Shaping a minibinder against an oak histidine-containing phosphotransfer protein

The surface covered by the binder is a largely helical face of a histidine-containing phosphotransfer protein from Quercus. Leucine, valine and phenylalanine side chains form a nonpolar patch there, bordered by charged residues and an acidic loop. The binder, 73 residues long, lays its first helix across this face, with some support from its second. All structures and binding outcomes described here are computational predictions, and none comes from an assay.

The target sequence is: MAGSSLQQQIASMRQSFFDEGLLNEQFIELEKLEDASDPSFVKDFLNVFLPESLKNFIGIEESLLHLKADEPLSITELEKFLRKLKGNCLGIGATKVIIEVEKMRQCLEAGDIEGTKTRFPTMKQEYNILKNKLDAYFELLPHIEPGQSSNPPSKGSTSSGE

The starting binder sequence is: SNYNFKSLDEIDSELYDIGVEIKEIKMMMLKNKEEKGEGSEEIMEILSKMLHDAKEEYEEVKRIKEEWIAKNQ

Folding the sequences together gives this model.
């Protein structure tokens, strides 16, 4: 059965996430939740993930501007946003961002303020790569109404037997 | 059920939290379906009600977001 050009683009982009190590098996677990009642569950989850993860990323960026070794509240603020972004990424399996956030967290825990700041550009790069590809993937995914097949219908079968 | 949001960011955070709840309920439903243990049908009924309630809560917060955006234009 020939797939559509759109389905080929979706499959190709999905595979690139795994080939590039941007997403892990947790994303596959998310995909397993699609069914007749929620045929677009992955798209719906990305719709809430993307704004929340962006908010937490911006929180990290702004917290770094105010980070000072002798201001415990500035350390606590940054720790909060690092923990939140890590949690968001765990939910979809965004391994590369998780690793960079953890490297920053370890520097911060060790009191290495400059090391924390020095690692941020790498984390920002990984987050932006992920966000840009997920934004494109989100727009590519179709919205499928509940009660429709999650697999594309074969040509001729939906019209002939009914 | 009684929401007093102070910003769009808080609304988006609540939508995300409900989205995670829905995800977790669906994972429990999938596991229950696969294991088919004693009481599986009763557990599925409970989970189905939880899912319905979470989806209703999601739609309510989504409506609040739409009103927020319209009010602040």
């Amino acid at each position: 059965m020939a797939g559509s050009s759109l389905q080929q683009q979706i499959a190709s982009m999905r595979q690139s996430f795994f080939d590039e190590g941007l997403l892990n098996e947790q994303f596959i677990e998310l995909e397993k939740l699609e069914d007749a009642s929620d045929p677009s569950f992955v798209k719906d989850f990305l719709n809430v993930f993307l704004p929340e993860s962006l908010k937490n990323f911006i929180g990290i960026e702004e917290s770094l501007l105010h980070l000072k070794a002798d201001e415990p509240l500035s350390i606590t603020e940054l720790e909060k946003f690092l923990r939140k972004l890590k949690g968001n990424c765990l939910g979809i399996g965004a391994t590369k961002v998780i690793i960079e956030v953890e490297k920053m967290r370890q520097c911060l825990e060790a009191g290495d303020i400059e090391g924390t700041k020095t690692r941020f550009p790498t984390m920002k790069q990984e987050y932006n790569i992920l966000k840009n590809k997920l934004d494109a993937y989100f727009e590519l995914l179709p919205h499928i109404e509940p009660g429709q097949s999650s697999n594309p219908p074969s040509k001729g079968s939906t019209s002939s037997g009914e | 059920s009684n929401y007093n949001f102070k910003s769009l960011d808080e609304i988006d955070s609540e939508l995300y939290d409900i989205g995670v709840e829905i995800k977790e309920i669906k994972m429990m439903m999938l596991k229950n379906k696969e294991e088919k243990g004693e009481g599986s049908e009763e557990i599925m009924e409970i989970l189905s009600k939880m899912l319905h309630d979470a989806k209703e809560e999601y739609e309510e917060v989504k409506r609040i977001k739409e009103e927020w955006i319209a009010k602040n234009q």

Each design makes one change to the working design, the best found up to that point, and is compared with it.

The first design changes leucine 30 to phenylalanine on the binder's first helix, where the leucine only grazes target Lys32 and Leu33. With this change, the binder is predicted to bind the target far less avidly. The phenylalanine finds no lasting contact, and binder Lys23 loses its contact with target Leu33. The ring may disturb how the helix sits, although these small losses hardly explain so large an effect.

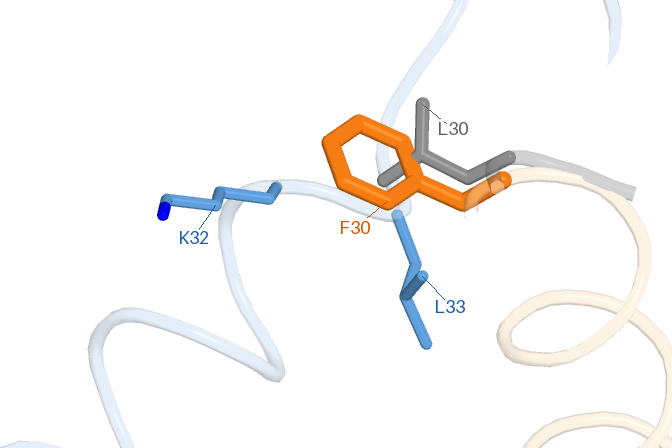
Leucine 30 to phenylalanine near target Lys32 and Leu33, with the old side chain gray, the new one orange and target residues blue. Only one of the repeated predictions is pictured each time, with dashes for its possible hydrogen bonds; some don't hold up in repeat predictions, and the text doesn't count them.

Next, tyrosine 16 to serine is examined. This first-helix tyrosine rests against target Val48, Phe49, Glu52 and Asn88, and hydrogen bonds to Asn88. Predicted binding is greatly diminished by the change. No reliable binding arrangement emerges, probably because serine is too small to cover the nonpolar surface or reach the asparagine.

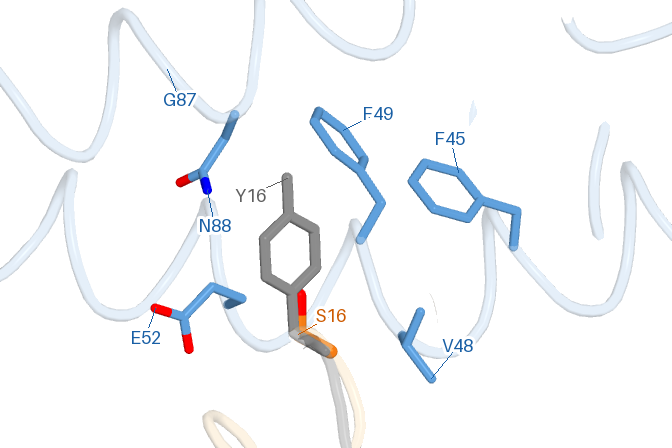
Tyrosine 16 to serine, overlaid on the earlier pose, with target Val48, Phe49, Glu52 and Asn88.

Further along that helix, binder Lys26 forms salt bridges with Asp35 and Asp38 of the target's loop, hydrogen bonds to the backbone of Leu33, and lies against Leu33, Asp38 and Phe41. Modelling lysine 26 to alanine suggests much poorer binding. The binder cannot be placed with confidence, presumably because a methyl group supplies neither the reach nor the polar bonds.

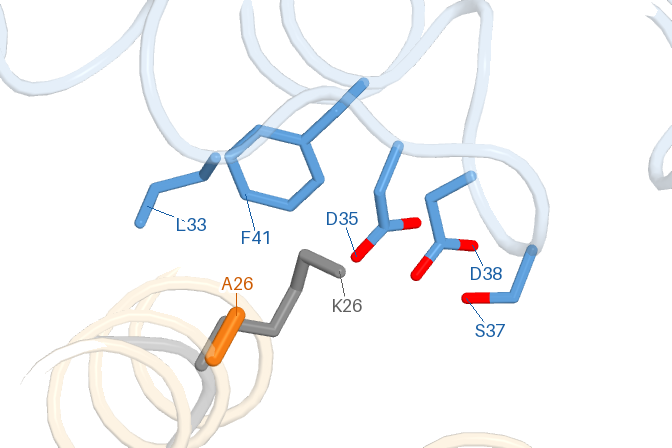
Lysine 26 to alanine, overlaid on the earlier pose, with target Leu33, Asp35, Asp38 and Phe41.

Another design changes the same loop-binding residue, lysine 26, to methionine. With methionine in place, predicted binding is far weaker than for the working design. The placement is again uncertain. Methionine resembles the lysine's hydrocarbon stem but lacks its charged amine, so length and nonpolar contact alone appear insufficient.

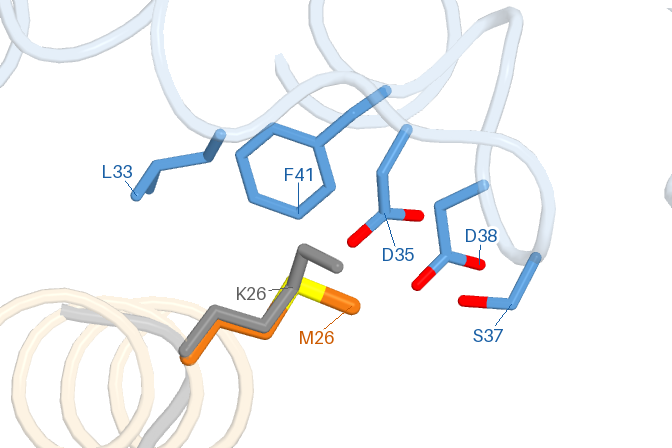
Lysine 26 to methionine, overlaid on the earlier pose, with target Leu33, Asp35, Asp38 and Phe41.

From the second helix, binder Lys55 makes its own salt bridge with target Asp38. With lysine 55 changed to phenylalanine, the binder is expected to bind much less avidly. No convincing complex is obtained. The likely cost is the loss of a charge pair, compounded by a bulky ring beside an acidic loop.

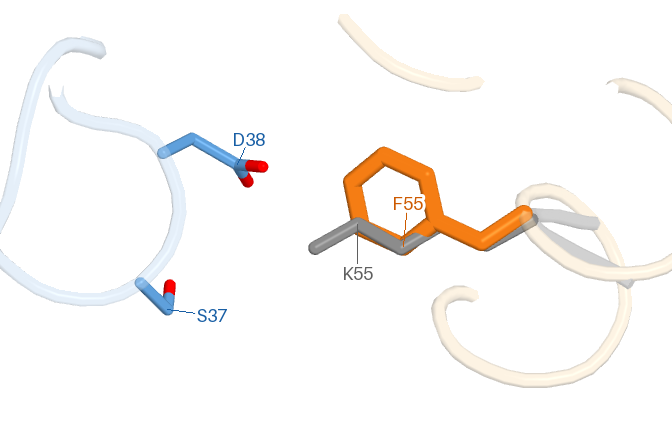
Lysine 55 to phenylalanine, overlaid on the earlier pose, with target Ser37 and Asp38.

Glycine 19 to proline is examined next, at a point in the binder's first helix that just brushes target Phe45. Computed binding is sharply diminished, and the binder has no dependable position on the target. Proline lacks the backbone hydrogen that a helix needs for regular bonding, so it probably distorts the segment bearing most of the interface.

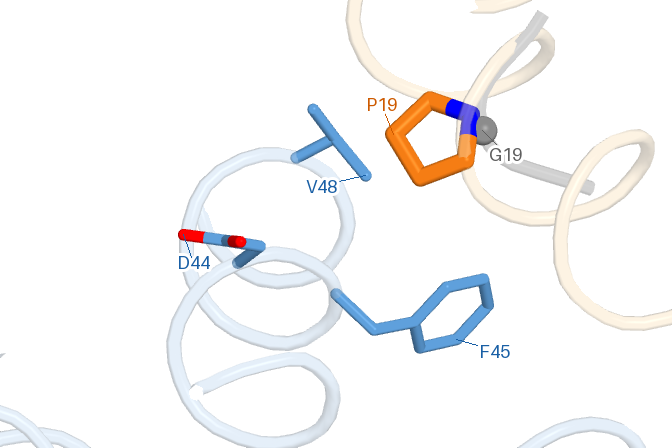
Glycine 19 to proline, overlaid on the earlier pose, with target Asp44, Phe45 and Val48.

One turn away, binder Lys23 lies among target Leu30, Leu33, Phe41 and Phe45. Modelling lysine 23 to methionine suggests better binding, and the change enters the working design. Methionine touches the same four residues, while binder Met27 gains a contact with target Glu29. The lysine had no salt bridge here, so methionine probably fills the same space without the cost of burying a charge.

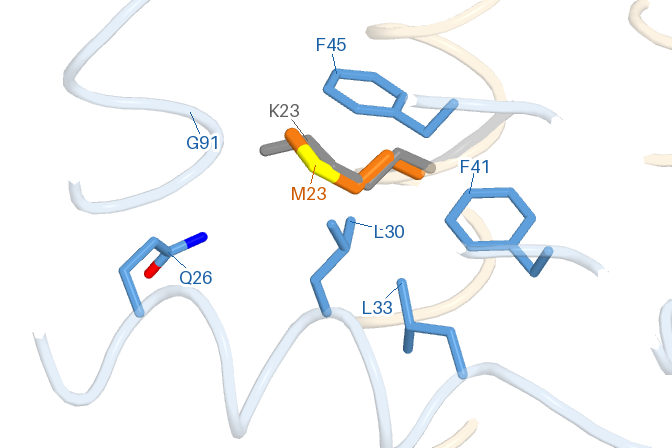
Lysine 23 to methionine, with target Leu30, Leu33, Phe41 and Phe45.

The following design changes methionine 23 to serine within that cluster of target leucines and phenylalanines. With serine in place, binding is expected to be far weaker than for the working design. No trustworthy arrangement is found. Removing the charge is evidently not enough, and the site seems to need a side chain long and nonpolar enough to fill it.

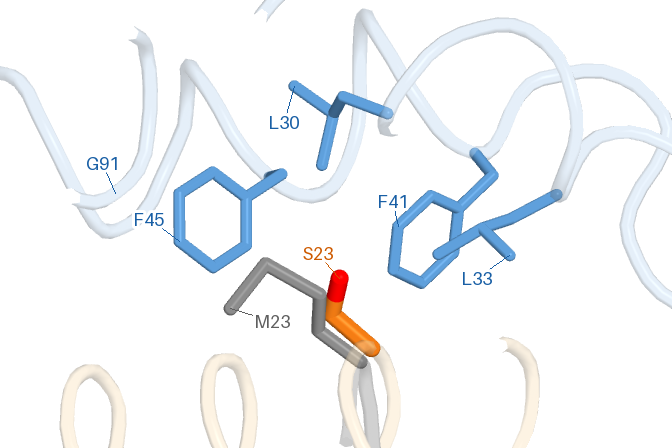
Methionine 23 to serine, overlaid on the earlier pose, with target Leu30, Leu33, Phe41 and Phe45.

Binder Lys26 still links target Asp35, Asp38 and the Leu33 backbone. With lysine 26 changed to arginine, the binder is predicted to bind far less avidly. Although the positive charge remains, the binder's position becomes uncertain. Taken with alanine and methionine, this suggests that the loop needs a compact amine at just the lysine's reach, which arginine's broad, flat end cannot imitate.

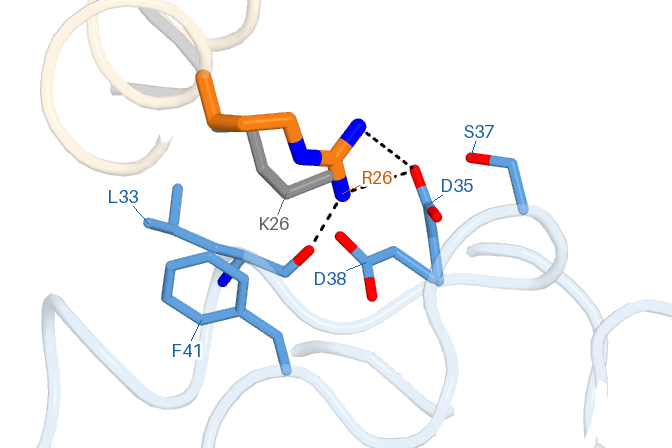
Lysine 26 to arginine, with target Leu33, Asp35, Asp38 and Phe41.

Aspartate 9 to glutamate is then examined near the start of the first helix, where the aspartate leans on target Lys55. Predicted binding is essentially unaffected, and the working design keeps aspartate. Glutamate touches the same lysine, suggesting that this peripheral site has room for either length of acid.

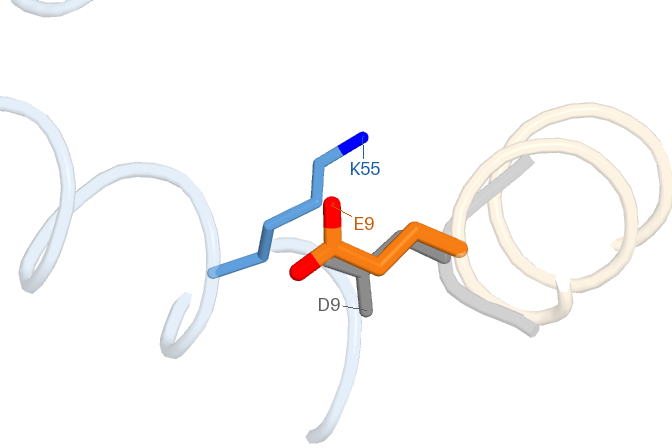
Aspartate 9 to glutamate, with target Lys55.

Binder Tyr16 covers target Val48, Phe49 and Glu52 while hydrogen bonding to Asn88. Modelling tyrosine 16 to phenylalanine suggests poorer binding. The ring keeps its neighbours and adds target Phe45, and binder Ser13 gains a backbone hydrogen bond with target Glu52, but the bond to Asn88 disappears. Since serine here is far more damaging, the ring seems to secure the placement, with the hydroxyl adding to it.

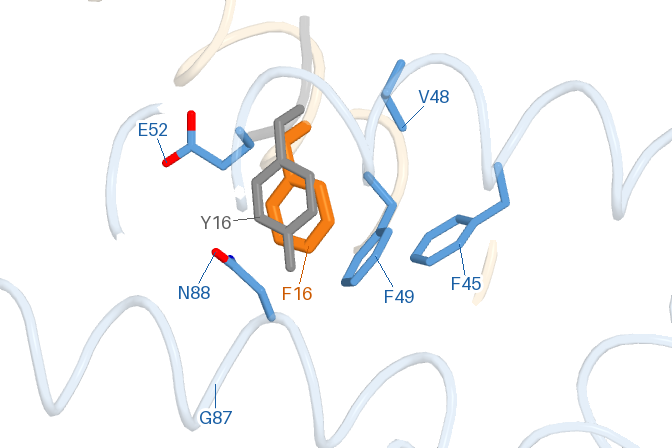
Tyrosine 16 to phenylalanine, with target Phe45, Val48, Phe49, Glu52 and Asn88.

A further design changes the binder's lysine 55, the salt-bridge partner of target Asp38, to glutamine. With glutamine in place, computed binding is weaker than for the working design. The new side chain scarcely reaches Asp38, and the binder shifts on the target. A neutral polar group apparently cannot replace the charge.

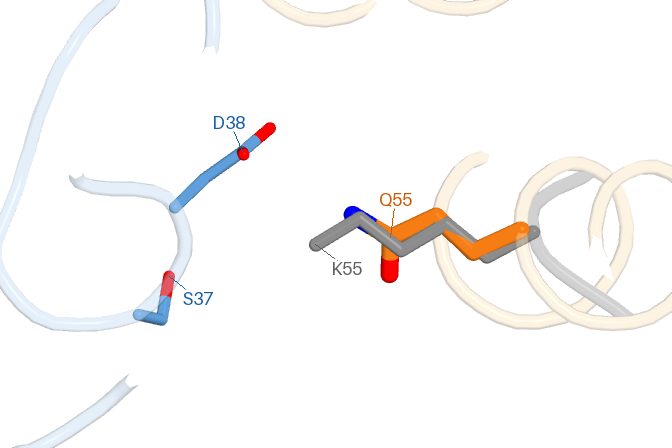
Lysine 55 to glutamine, with target Ser37 and Asp38.

Binder Ser13, on the first helix, hydrogen bonds to target Glu52 and Lys55. With serine 13 changed to tyrosine, the binder is predicted to bind less avidly. The tyrosine lies against Glu52 but makes neither bond, though binder Asp9 gains a backbone hydrogen bond with target Lys55. A small hydroxyl close to the helix probably suits this charged pair better than a large ring does.

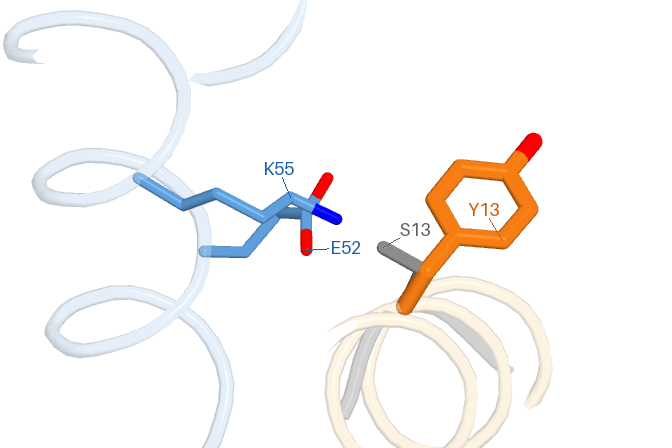
Serine 13 to tyrosine, with target Glu52 and Lys55.

Glycine 19 to methionine is now examined, where the binder's glycine makes only a glancing contact with target Phe45. Predicted binding is enhanced, and this change joins Met23 in the working design. The methionine settles against target Phe41, Asp44, Phe45 and Val48, and binder Tyr16 also comes to touch Phe45. It probably fills a gap over the nonpolar patch and, unlike glycine or proline, also favors a helical backbone.

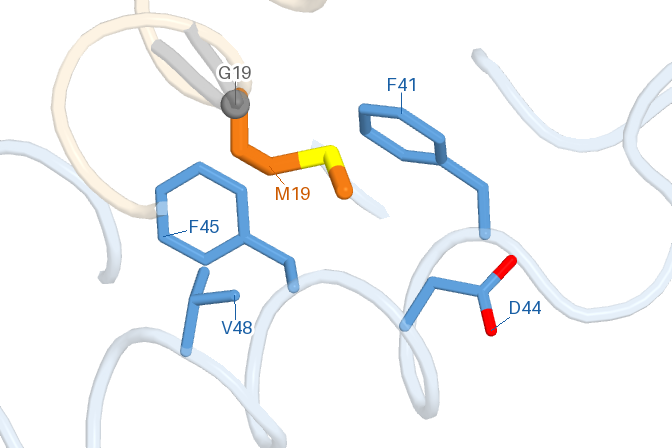
Glycine 19 to methionine, with target Phe41, Asp44, Phe45 and Val48.

On the second helix, binder Lys55 remains paired with target Asp38. Modelling lysine 55 to leucine suggests poorer binding. Leucine holds no consistent contact, binder Ile22 loses target Phe41, and binder Lys26 no longer lies as closely against Asp38. All three replacements at position 55 remove its charge, so the salt bridge likely helps seat this part of the binder.

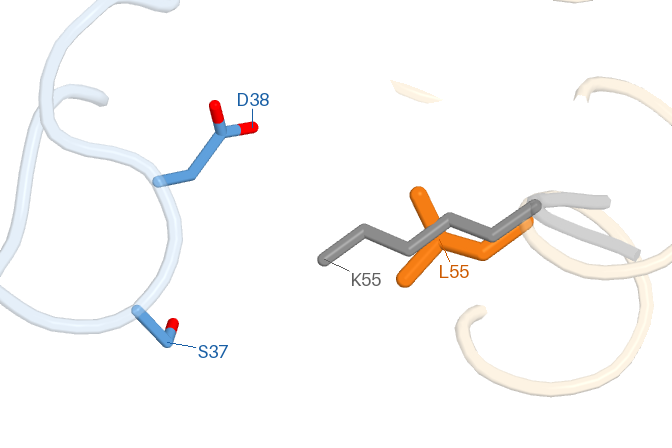
Lysine 55 to leucine, with target Ser37 and Asp38.

Another design changes lysine 31 to glutamate, at a first-helix position with no persistent target contact. With glutamate in place, predicted binding is about the same as for the working design, which retains lysine. The glutamate also stays clear of the target, which plausibly explains why reversing the charge matters so little.

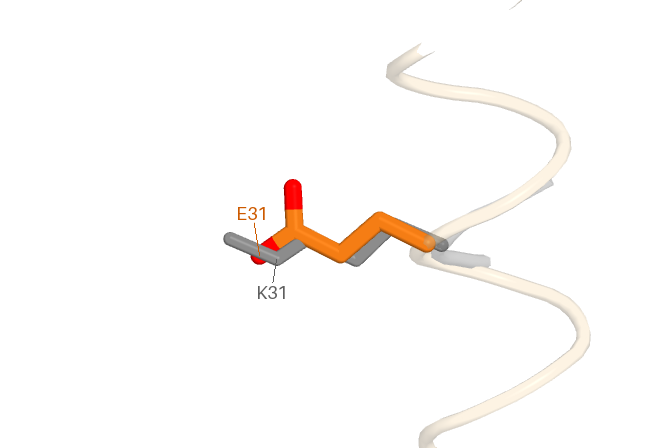
Lysine 31 to glutamate, with no target residue near enough to be drawn.

Binder Met19 spans target Phe41, Asp44, Phe45 and Val48. With methionine 19 changed to glutamine, the binder is expected to bind less avidly, so methionine stays. Glutamine keeps Phe45 and Val48 but loses Phe41 and Asp44. The two side chains are similar in length, which points to methionine's nonpolar character as its advantage.

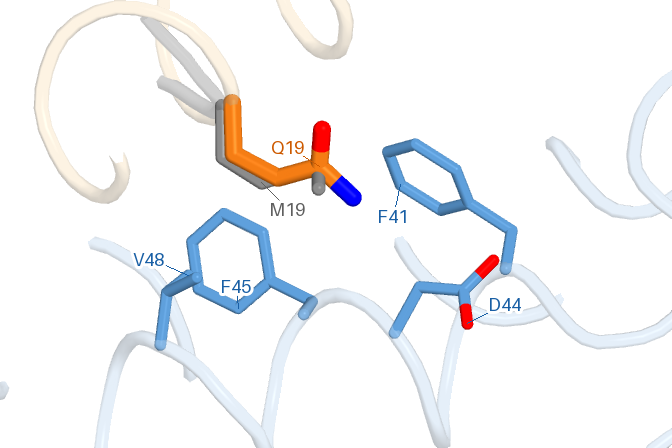
Methionine 19 to glutamine, with target Phe41, Asp44, Phe45 and Val48.

The best design overall carries two changes, glycine 19 to methionine and lysine 23 to methionine. It is predicted to bind far better than the starting design, with a confidently modelled interface.

Its sequence is: SNYNFKSLDEIDSELYDIMVEIMEIKMMMLKNKEEKGEGSEEIMEILSKMLHDAKEEYEEVKRIKEEWIAKNQ

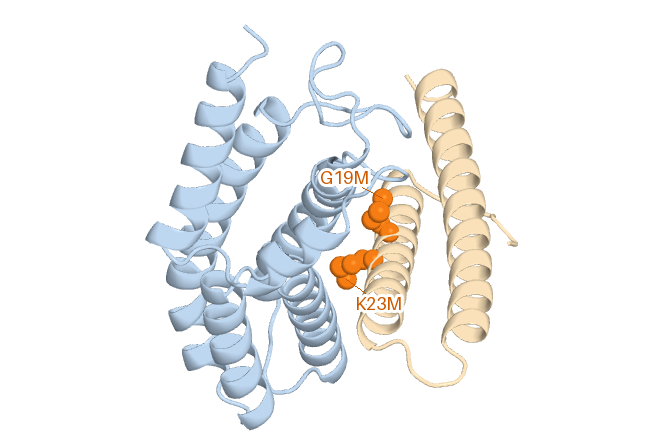
The whole final complex, with the target pale blue, the binder pale orange and the changed side chains as orange spheres.

The predictions favor a binder that fills the target's nonpolar patch and matches the polar groups around it. At binder positions 19 and 23, they favor long, uncharged, nonpolar side chains, here methionines, over target Phe41, Phe45 and their neighbours. Position 16 does best with tyrosine, whose ring covers target Val48 and Phe49 while its hydroxyl reaches Asn88. The acidic loop calls for lysine at binder positions 26 and 55, and target Glu52 and Lys55 suit a small hydrogen-bonding residue at position 13. Binder Val20, Ile22, Met27 and Tyr58 also touch the target, but their preferences are untested, while positions 9 and 31 tolerate the changes tried.

The predictions disfavor proline within the contact helix, polar or undersized residues over the nonpolar patch, and aromatic rings at positions 13, 30 and 55. They also weigh against replacing either loop-binding lysine, even with arginine at position 26.